Side-chain swaps in a minibinder for HypA

The starting design is an 82-residue minibinder that lays its first strand alongside a strand of its target, the hydrogenase maturation factor HypA from a candidate bacterial phylum. All structures and binding outcomes here are computed predictions, and none comes from an experiment.

Target: MHEYGVTKSLVELCNKEADKNDIKKVVKVYLKVGKFTGFSPDSIQFYFEHLKVDTKCSTAEIVFEEIPIKIKCNGCSKQHVIDEPILLCPNCGSDEIELLSGREFYVASIEGE

Starting design: GPRYRVRFFLRGPGEPPLVVFIRGEIDENEQFDVDAPLDIIFRAPDGDLSSPEAVAGLEEILRNIPDPRLRRRVREEFLRRQ

This is the structural model for those sequences.
């Protein structure tokens, strides 16, 4: 249950930051999720609805931004955006791939009142 | 009543190297009104805004602020506080 653990950490972070900043309730959580992580926004949303109860996030919503998988091929020097986490160059077939984006999982910002 | 929001920017799920806290009026599009007073506060471990971690954190946070006028205000305030 990888999404459960990261979602629990997300709620704990948001609740702690709200307390530190005298925020009475969290309204929105802006979450960046890289497609290479394999984390499902739907699964994160499902666990968030349960984990937010009795926290300052209890009425909050998540605003997801999915970050695409971007690679650089060290075989042919081309860059690609790919939809699947398969690290092979779509131009030349090389497996010498540098991952430029797609591993992100972090709270970019929180709105509260 | 007043239309105020507090928005603060984090970097990563752990203890962030920099937090930017913005409080101010919002316009009819739910965006900060940059022409109205804004309260911009920075928090870093030990209050050190000069550390490489805090500076890198600022650059990451600025990438998450689409309004170039707000980005400029945040960057200017950060430089003032170093």
């Amino acid at each position: 249950m990888h999404e459960y653990g990261v979602t629990k950490s997300l709620v704990e972070l948001c609740n702690k930051e709200a307390d530190k900043n005298d925020i009475k309730k969290v309204v929105k959580v802006y979450l960046k999720v890289g497609k290479f992580t394999g984390f499902s926004p739907d699964s994160i949303q499902f666990y968030f609805e349960h984990l937010k109860v009795d926290t300052k996030c209890s009425t909050a919503e998540i605003v997801f931004e999915e970050i695409p998988i971007k690679i650089k091929c060290n075989g042919c020097s081309k860059q690609h955006v790919i939809d699947e986490p398969i690290l092979l160059c779509p131009n030349c077939g090389s497996d010498e791939i540098e991952l430029l984006s797609g591993r992100e999982f972090y709270v970019a910002s929180i709105e509260g009142e | 009543g007043p239309r105020y929001r507090v928005r603060f920017f984090l970097r990563g799920p752990g203890e962030p190297p920099l937090v930017v806290f913005i409080r101010g009026e919002i316009d009819e599009n739910e965006q900060f009104d940059v022409d109205a007073p804004l309260d911009i506060i920075f928090r870093a471990p030990d209050g050190d805004l000069s550390s490489p971690e805090a500076v890198a954190g600022l650059e990451e946070i600025l990438r998450n602020i689409p309004d170039p006028r707000l980005r400029r205000r945040v960057r200017e305030e950060f430089l003032r506080r170093q």

Binder residues V6, F8 and L10 form backbone hydrogen bonds with target G112, I110 and A108, respectively, while binder R7 and F9 rest against target S109. Further out, binder F21 and R43 meet N21 on a target helix, and E60 and N64 on the binder's helix hydrogen-bond to target Y106 and K32. Each candidate makes one swap in the parent sequence, meaning the best design so far, and is compared with it. Contacts can shift a little between models of the same parent.

Q: Does the binder bind HypA better with F21→T?

A: Yes, it is predicted to bind better. On the binder's second strand, F21 presses its ring against target N21. Threonine only grazes that residue, and binder F8 now packs there. A compact side chain plausibly suits this polar spot better than a bulky ring. T21 is carried forward.

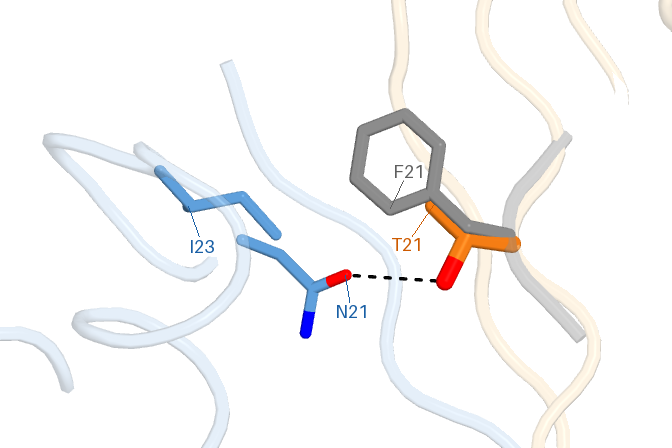
The F21→T swap near target N21 and I23, with the old side chain gray, the new one orange and target residues blue. In every panel, a dashed line is a polar contact in that particular model; a bond that most other predictions lack is treated as absent in the text.

Q: Can the L10→W candidate out-bind the parent sequence?

A: No, it falls short in the prediction. In the parent, binder L10 lies against target E17 and pairs its backbone with target A108. Tryptophan reaches target L13 instead and keeps neither contact. The large ring seems hard to accommodate at this end of the paired strands, so leucine stays.

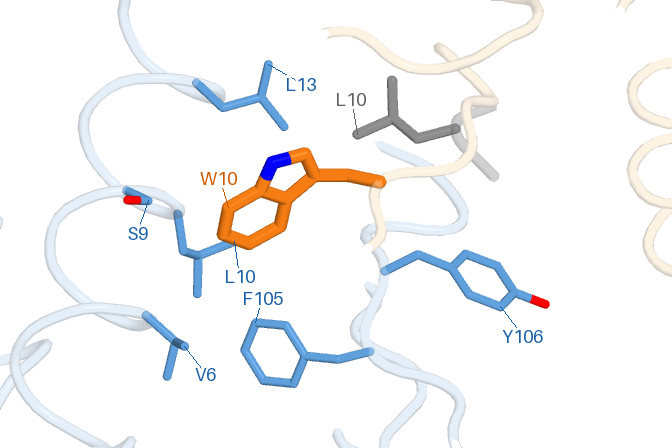
The L10→W swap, with the old binder laid onto the new pose, near target V6, S9, L10, L13, F105 and Y106.

Q: How does the E30→R candidate bind compared with the parent sequence?

A: It is predicted to bind more weakly. E30, in a binder loop, forms a salt bridge with target K28. With arginine, the model finds no reliable placement, so new contacts cannot be read. Facing a lysine with another positive charge is a likely cost.

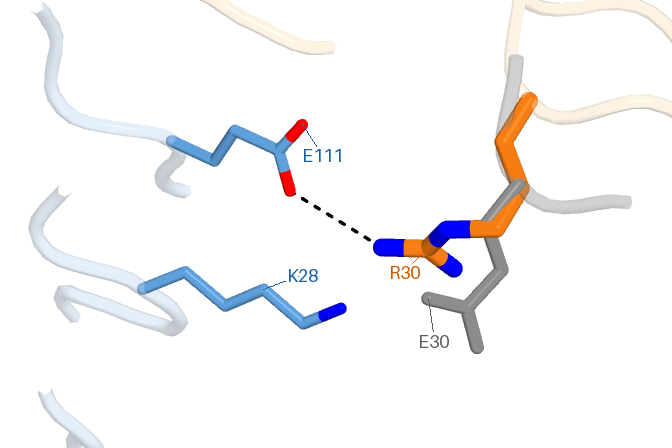
The E30→R swap near target K28 and E111.

Q: Does the binder do better with E30→Y?

A: No, its computed binding is worse. Tyrosine cannot reproduce the salt bridge to target K28, and the modelled arrangement is again uncertain. Since a neutral replacement also loses, the missing negative charge may matter more than any added repulsion. E30 stays.

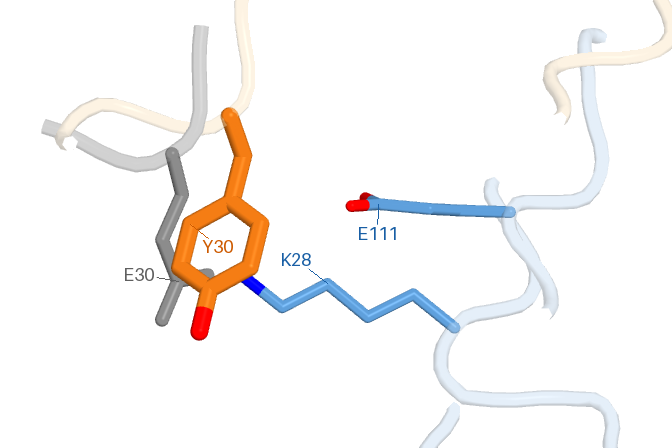
The E30→Y swap near target K28 and E111.

Q: Can the F8→V candidate out-bind the parent sequence?

A: Yes, and by a large predicted margin. In the middle of the binder's first strand, F8 touches target E17, N21, I23 and I110. Valine keeps only the packing with N21 and I110, along with the backbone bond to I110. The gain comes even though binder E30 now sits near the like charge of target E111.

Touching more residues need not mean fitting better. Valine branches at its beta carbon, a shape that favors strands, and it may fit beside the target helix with less crowding than a ring. V8 joins the parent sequence.

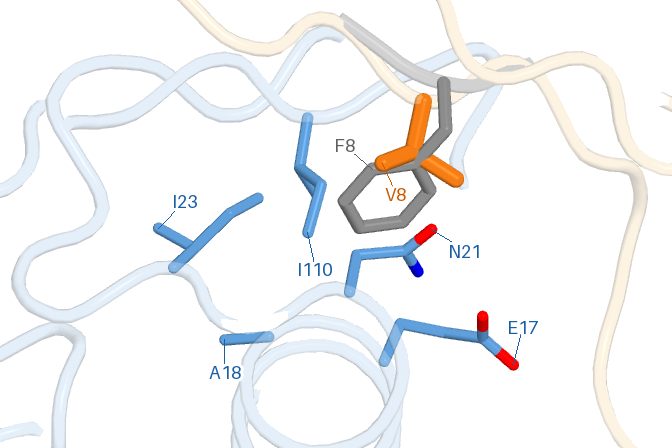
The F8→V swap among target E17, A18, N21, I23 and I110.

Q: How does the E60→D candidate compare with the parent sequence?

A: It is expected to bind about as the parent does. E60 reaches from the binder's helix to hydrogen-bond with target Y106. Aspartate has the same charge but is a carbon shorter, and it makes no lasting target contact. The bond apparently contributes little, and E60 is retained.

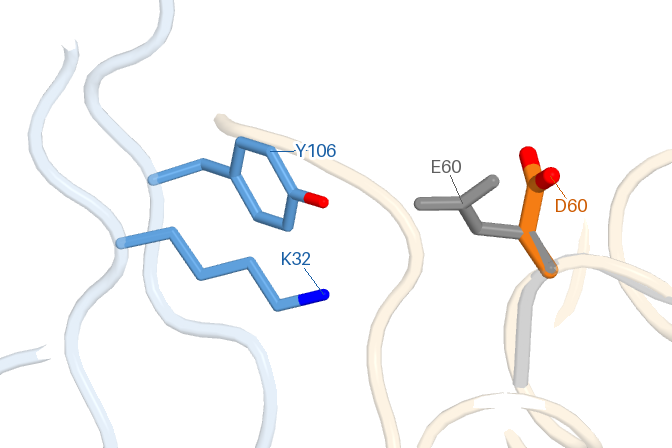
The E60→D swap near target K32 and Y106.

Q: Does the binder bind better with R23→K?

A: No, the prediction is about the same. R23, on the binder's second strand, donates a hydrogen bond to the backbone of target N21, whereas lysine only brushes that residue. Either the bond is worth little or a long, positive side chain is enough here. The parent keeps R23.

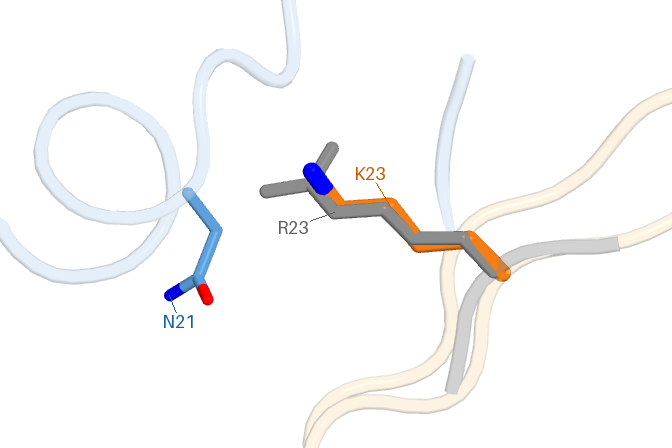
The R23→K swap beside target N21.

Q: Can the T21→V candidate out-bind the parent sequence?

A: No, the two tie in the prediction. In the current parent, binder T21 hydrogen-bonds to target N21. Valine has nearly the same shape but no hydroxyl, and makes only glancing contact. This suggests that threonine's advantage over phenylalanine comes from its small, branched shape more than its polarity. T21 stays.

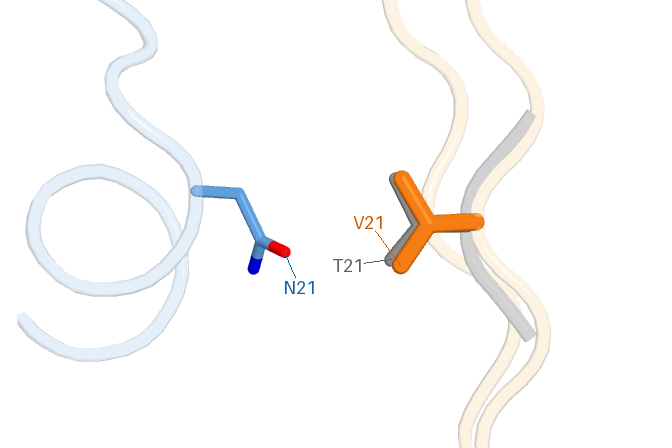
The binder's T21→V swap beside target N21.

Q: How does the V6→T candidate bind relative to the parent sequence?

A: It is predicted to bind more tightly. Both side chains, on the binder's first strand, lie against target I23, and both versions keep the backbone bond to target G112. Elsewhere, binder R11 replaces E60 as the hydrogen-bond partner of target Y106, and binder L10 loses contact with target L13.

The unchanged local contacts do not explain the gain. One possibility is that a hydroxyl suits a partly exposed site while the branched shape preserves the strand. T6 is carried forward.

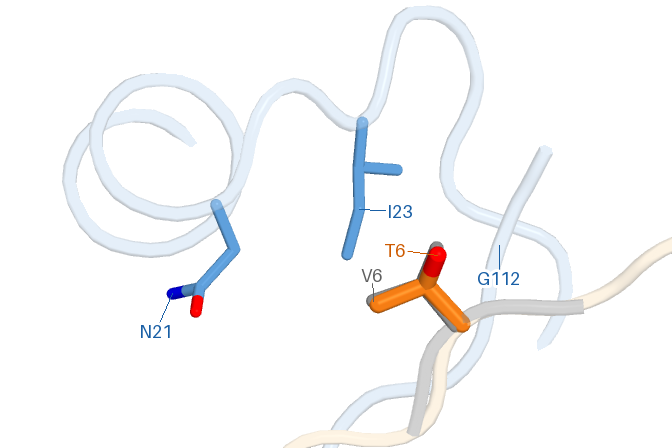
The V6→T swap near target N21, I23 and G112.

Q: Does the binder bind better with N64→D?

A: No, computed binding is about the same. The hydrogen bond from N64 on the binder's helix to target K32 becomes a salt bridge, while binder L10 slips away from target V107. Surface salt bridges often gain little because both charges interact well with water, which may apply here. N64 remains.

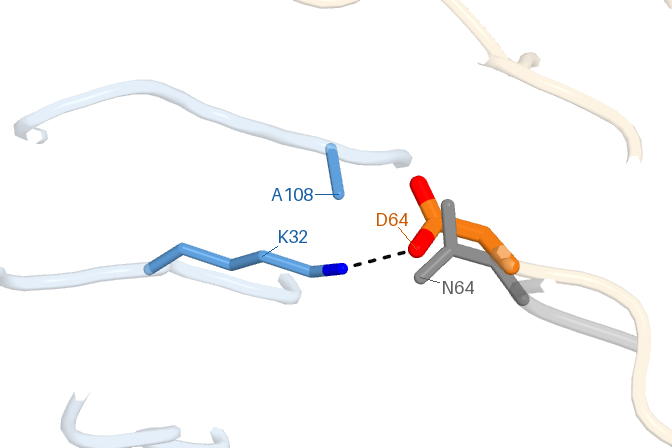
The N64→D swap near target K32 and A108.

Q: Can the R43→T candidate out-bind the parent sequence?

A: No, it is predicted to fall far short. R43, on the binder's third strand, only skims target E17, K20 and N21, and threonine has no stable target contact. Target Y106 also trades its hydrogen bond with binder R11 for one with E60.

Such light contacts hardly account for so large a loss. Arginine might supply a longer-range attraction to target E17 or support the binder's own fold. R43 is kept.

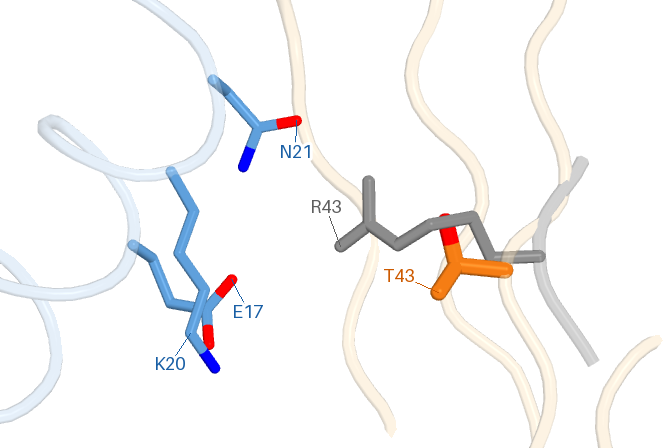
The R43→T swap near target E17, K20 and N21.

Q: How does the V8→I candidate compare with the parent sequence?

A: Its modelled binding roughly matches the parent's. Isoleucine keeps the contact with target N21 and the backbone bond to target I110, but its packing shifts from I110 to I23. Binder L10 picks up I110, and binder R5 leaves target E113. Position 8 seems to accept either beta-branched hydrocarbon in preference to the original ring. V8 stays.

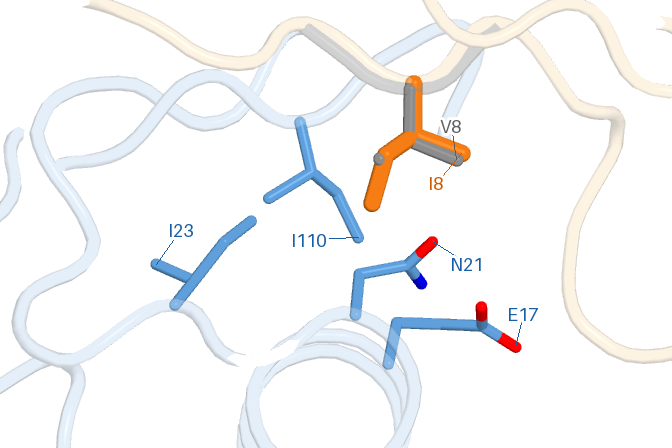
The V8→I swap among target E17, N21, I23 and I110.

Q: Does the binder bind better with L10→Y?

A: No, it is predicted to bind worse. Tyrosine retains leucine's packing with target E17 and V107 and its backbone bond to A108, then adds a hydrogen bond to E17 and packing with A108 and S109. Binder V8 gains a backbone hydrogen bond to target S109, and binder P13 meets target Y106. However, binder R7 stops packing against S109, and binder R11 loses its hold on Y106.

With tryptophan also losing, the likely lesson is that an aromatic ring here disturbs the fit by more than its new contacts repay. L10 stays.

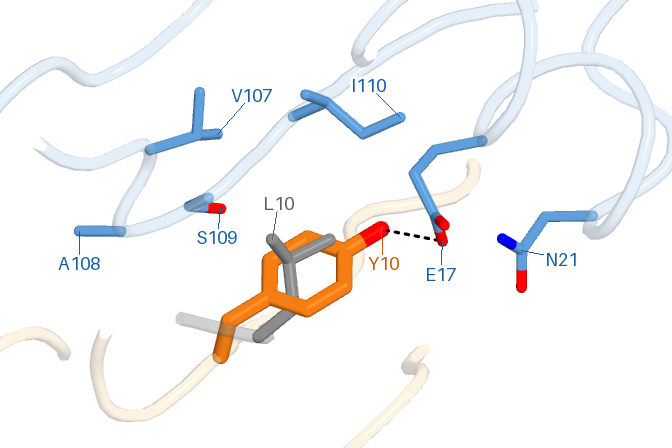
The L10→Y swap among target E17, N21, V107, A108, S109 and I110.

Q: Can the F9→T candidate out-bind the parent sequence?

A: No, its predicted binding is far weaker. F9, on the binder's first strand, covers target S109, while threonine scarcely reaches A108 and S109. Binder R5 loses its packing with target E113 and binder R11 its bond to target Y106, although the salt bridge from binder E30 to target K28 returns. Threonine favors strands, but is probably too small or too polar to cover this patch. F9 is retained.

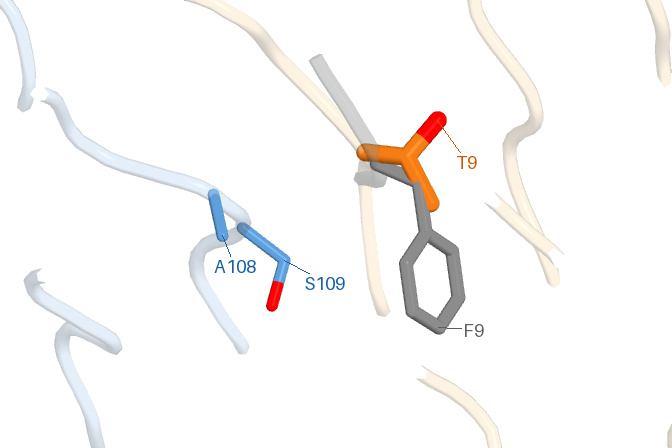
The F9→T swap beside target A108 and S109.

Q: How does the R11→A candidate bind compared with the parent sequence?

A: It binds more tightly in the prediction. R11, in the loop after the binder's first strand, both packs against and hydrogen-bonds to target Y106. Alanine makes no persistent target contact, and binder G12 loses its backbone bond to target V107. In exchange, binder P13 settles against Y106 and binder E60 regains its bond there. Trimming the long arginine may let the loop sit more comfortably around the tyrosine. A11 is carried forward.

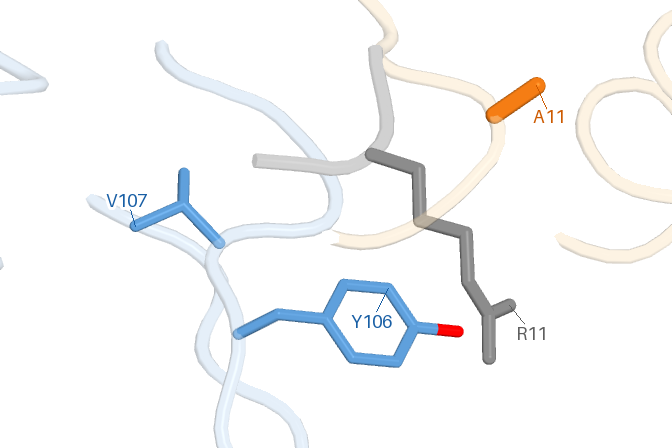
The R11→A swap near target Y106 and V107.

Q: Does the binder bind better with F9→L?

A: No, it is expected to bind about equally well. Leucine rests on target S109 just as phenylalanine does. Set beside the threonine result, this suggests that position 9 needs hydrophobic bulk but not necessarily a ring. The parent keeps F9.

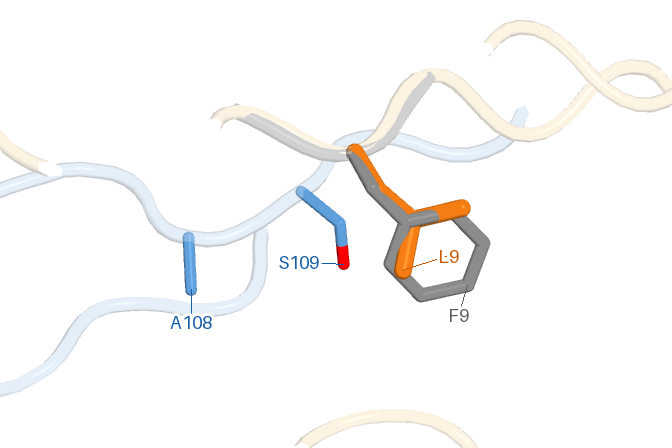
The F9→L swap beside target A108 and S109.

Q: Can the G12→L candidate out-bind the parent sequence?

A: No, the prediction has it falling short. G12, in the binder's loop, lightly touches target Y106. Leucine finds no regular partner on the target, and binder R5 loses contact with target G112. Glycine allows backbone angles that other residues resist, so the loop may need it to turn. G12 stays.

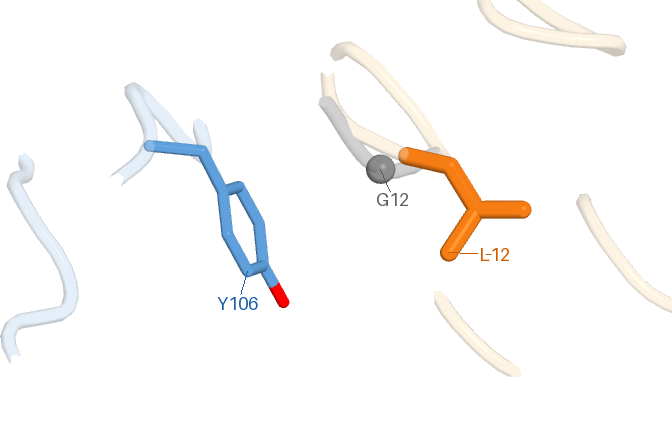
The G12→L swap near target Y106.

Q: How does the E60→L candidate compare with the parent sequence?

A: It is predicted to bind much as the parent does. Binder E60 now has a salt bridge to target K32 as well as its hydrogen bond to target Y106. Leucine gives up both, and binder R5 comes away from target G112. As with aspartate, the tie suggests that these polar contacts add little overall. E60 remains.

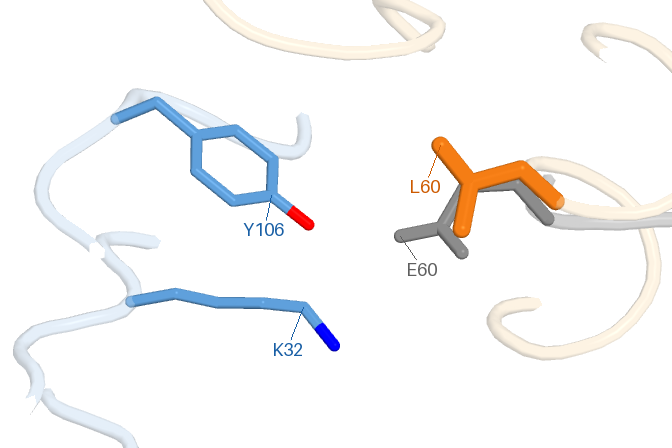
The E60→L swap near target K32 and Y106.

The best design overall carries F21→T, F8→V, V6→T and R11→A. It is predicted to bind far better than the starting design, and its interface is modelled with confidence.

Final design: GPRYRTRVFLAGPGEPPLVVTIRGEIDENEQFDVDAPLDIIFRAPDGDLSSPEAVAGLEEILRNIPDPRLRRRVREEFLRRQ

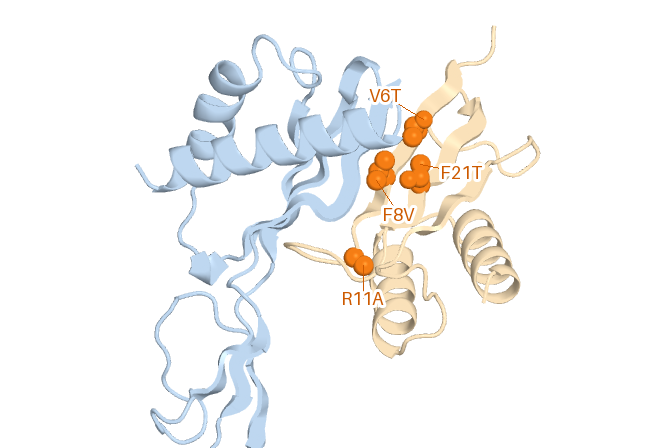
The whole final complex, with the target pale blue, the binder pale orange and the side chains that differ from the start as orange spheres.

The predictions favor a binder whose first strand pairs with target A108, I110 and G112 through positions 10, 8 and 6. These positions do best with modest side chains: leucine at 10, valine or isoleucine at 8, and threonine at 6. Position 9 favors a larger hydrophobic residue, phenylalanine or leucine, over target S109. Binder R5 forms salt bridges with target E111 and E113, and binder R7 lies across target Y30, S109 and E111, though no swap tests either arginine.

Around that strand, the predictions favor threonine or valine at binder position 21, alanine at 11, glycine at 12, glutamate at 30 facing target K28, and arginine at 43 near the target helix. Positions 23, 60 and 64 tolerate the swaps tried without gaining from them. The choices to avoid are aromatic rings at 8, 10 and 21, threonine at 9 or 43, arginine at 11, leucine at 12, and removal of the negative charge at 30.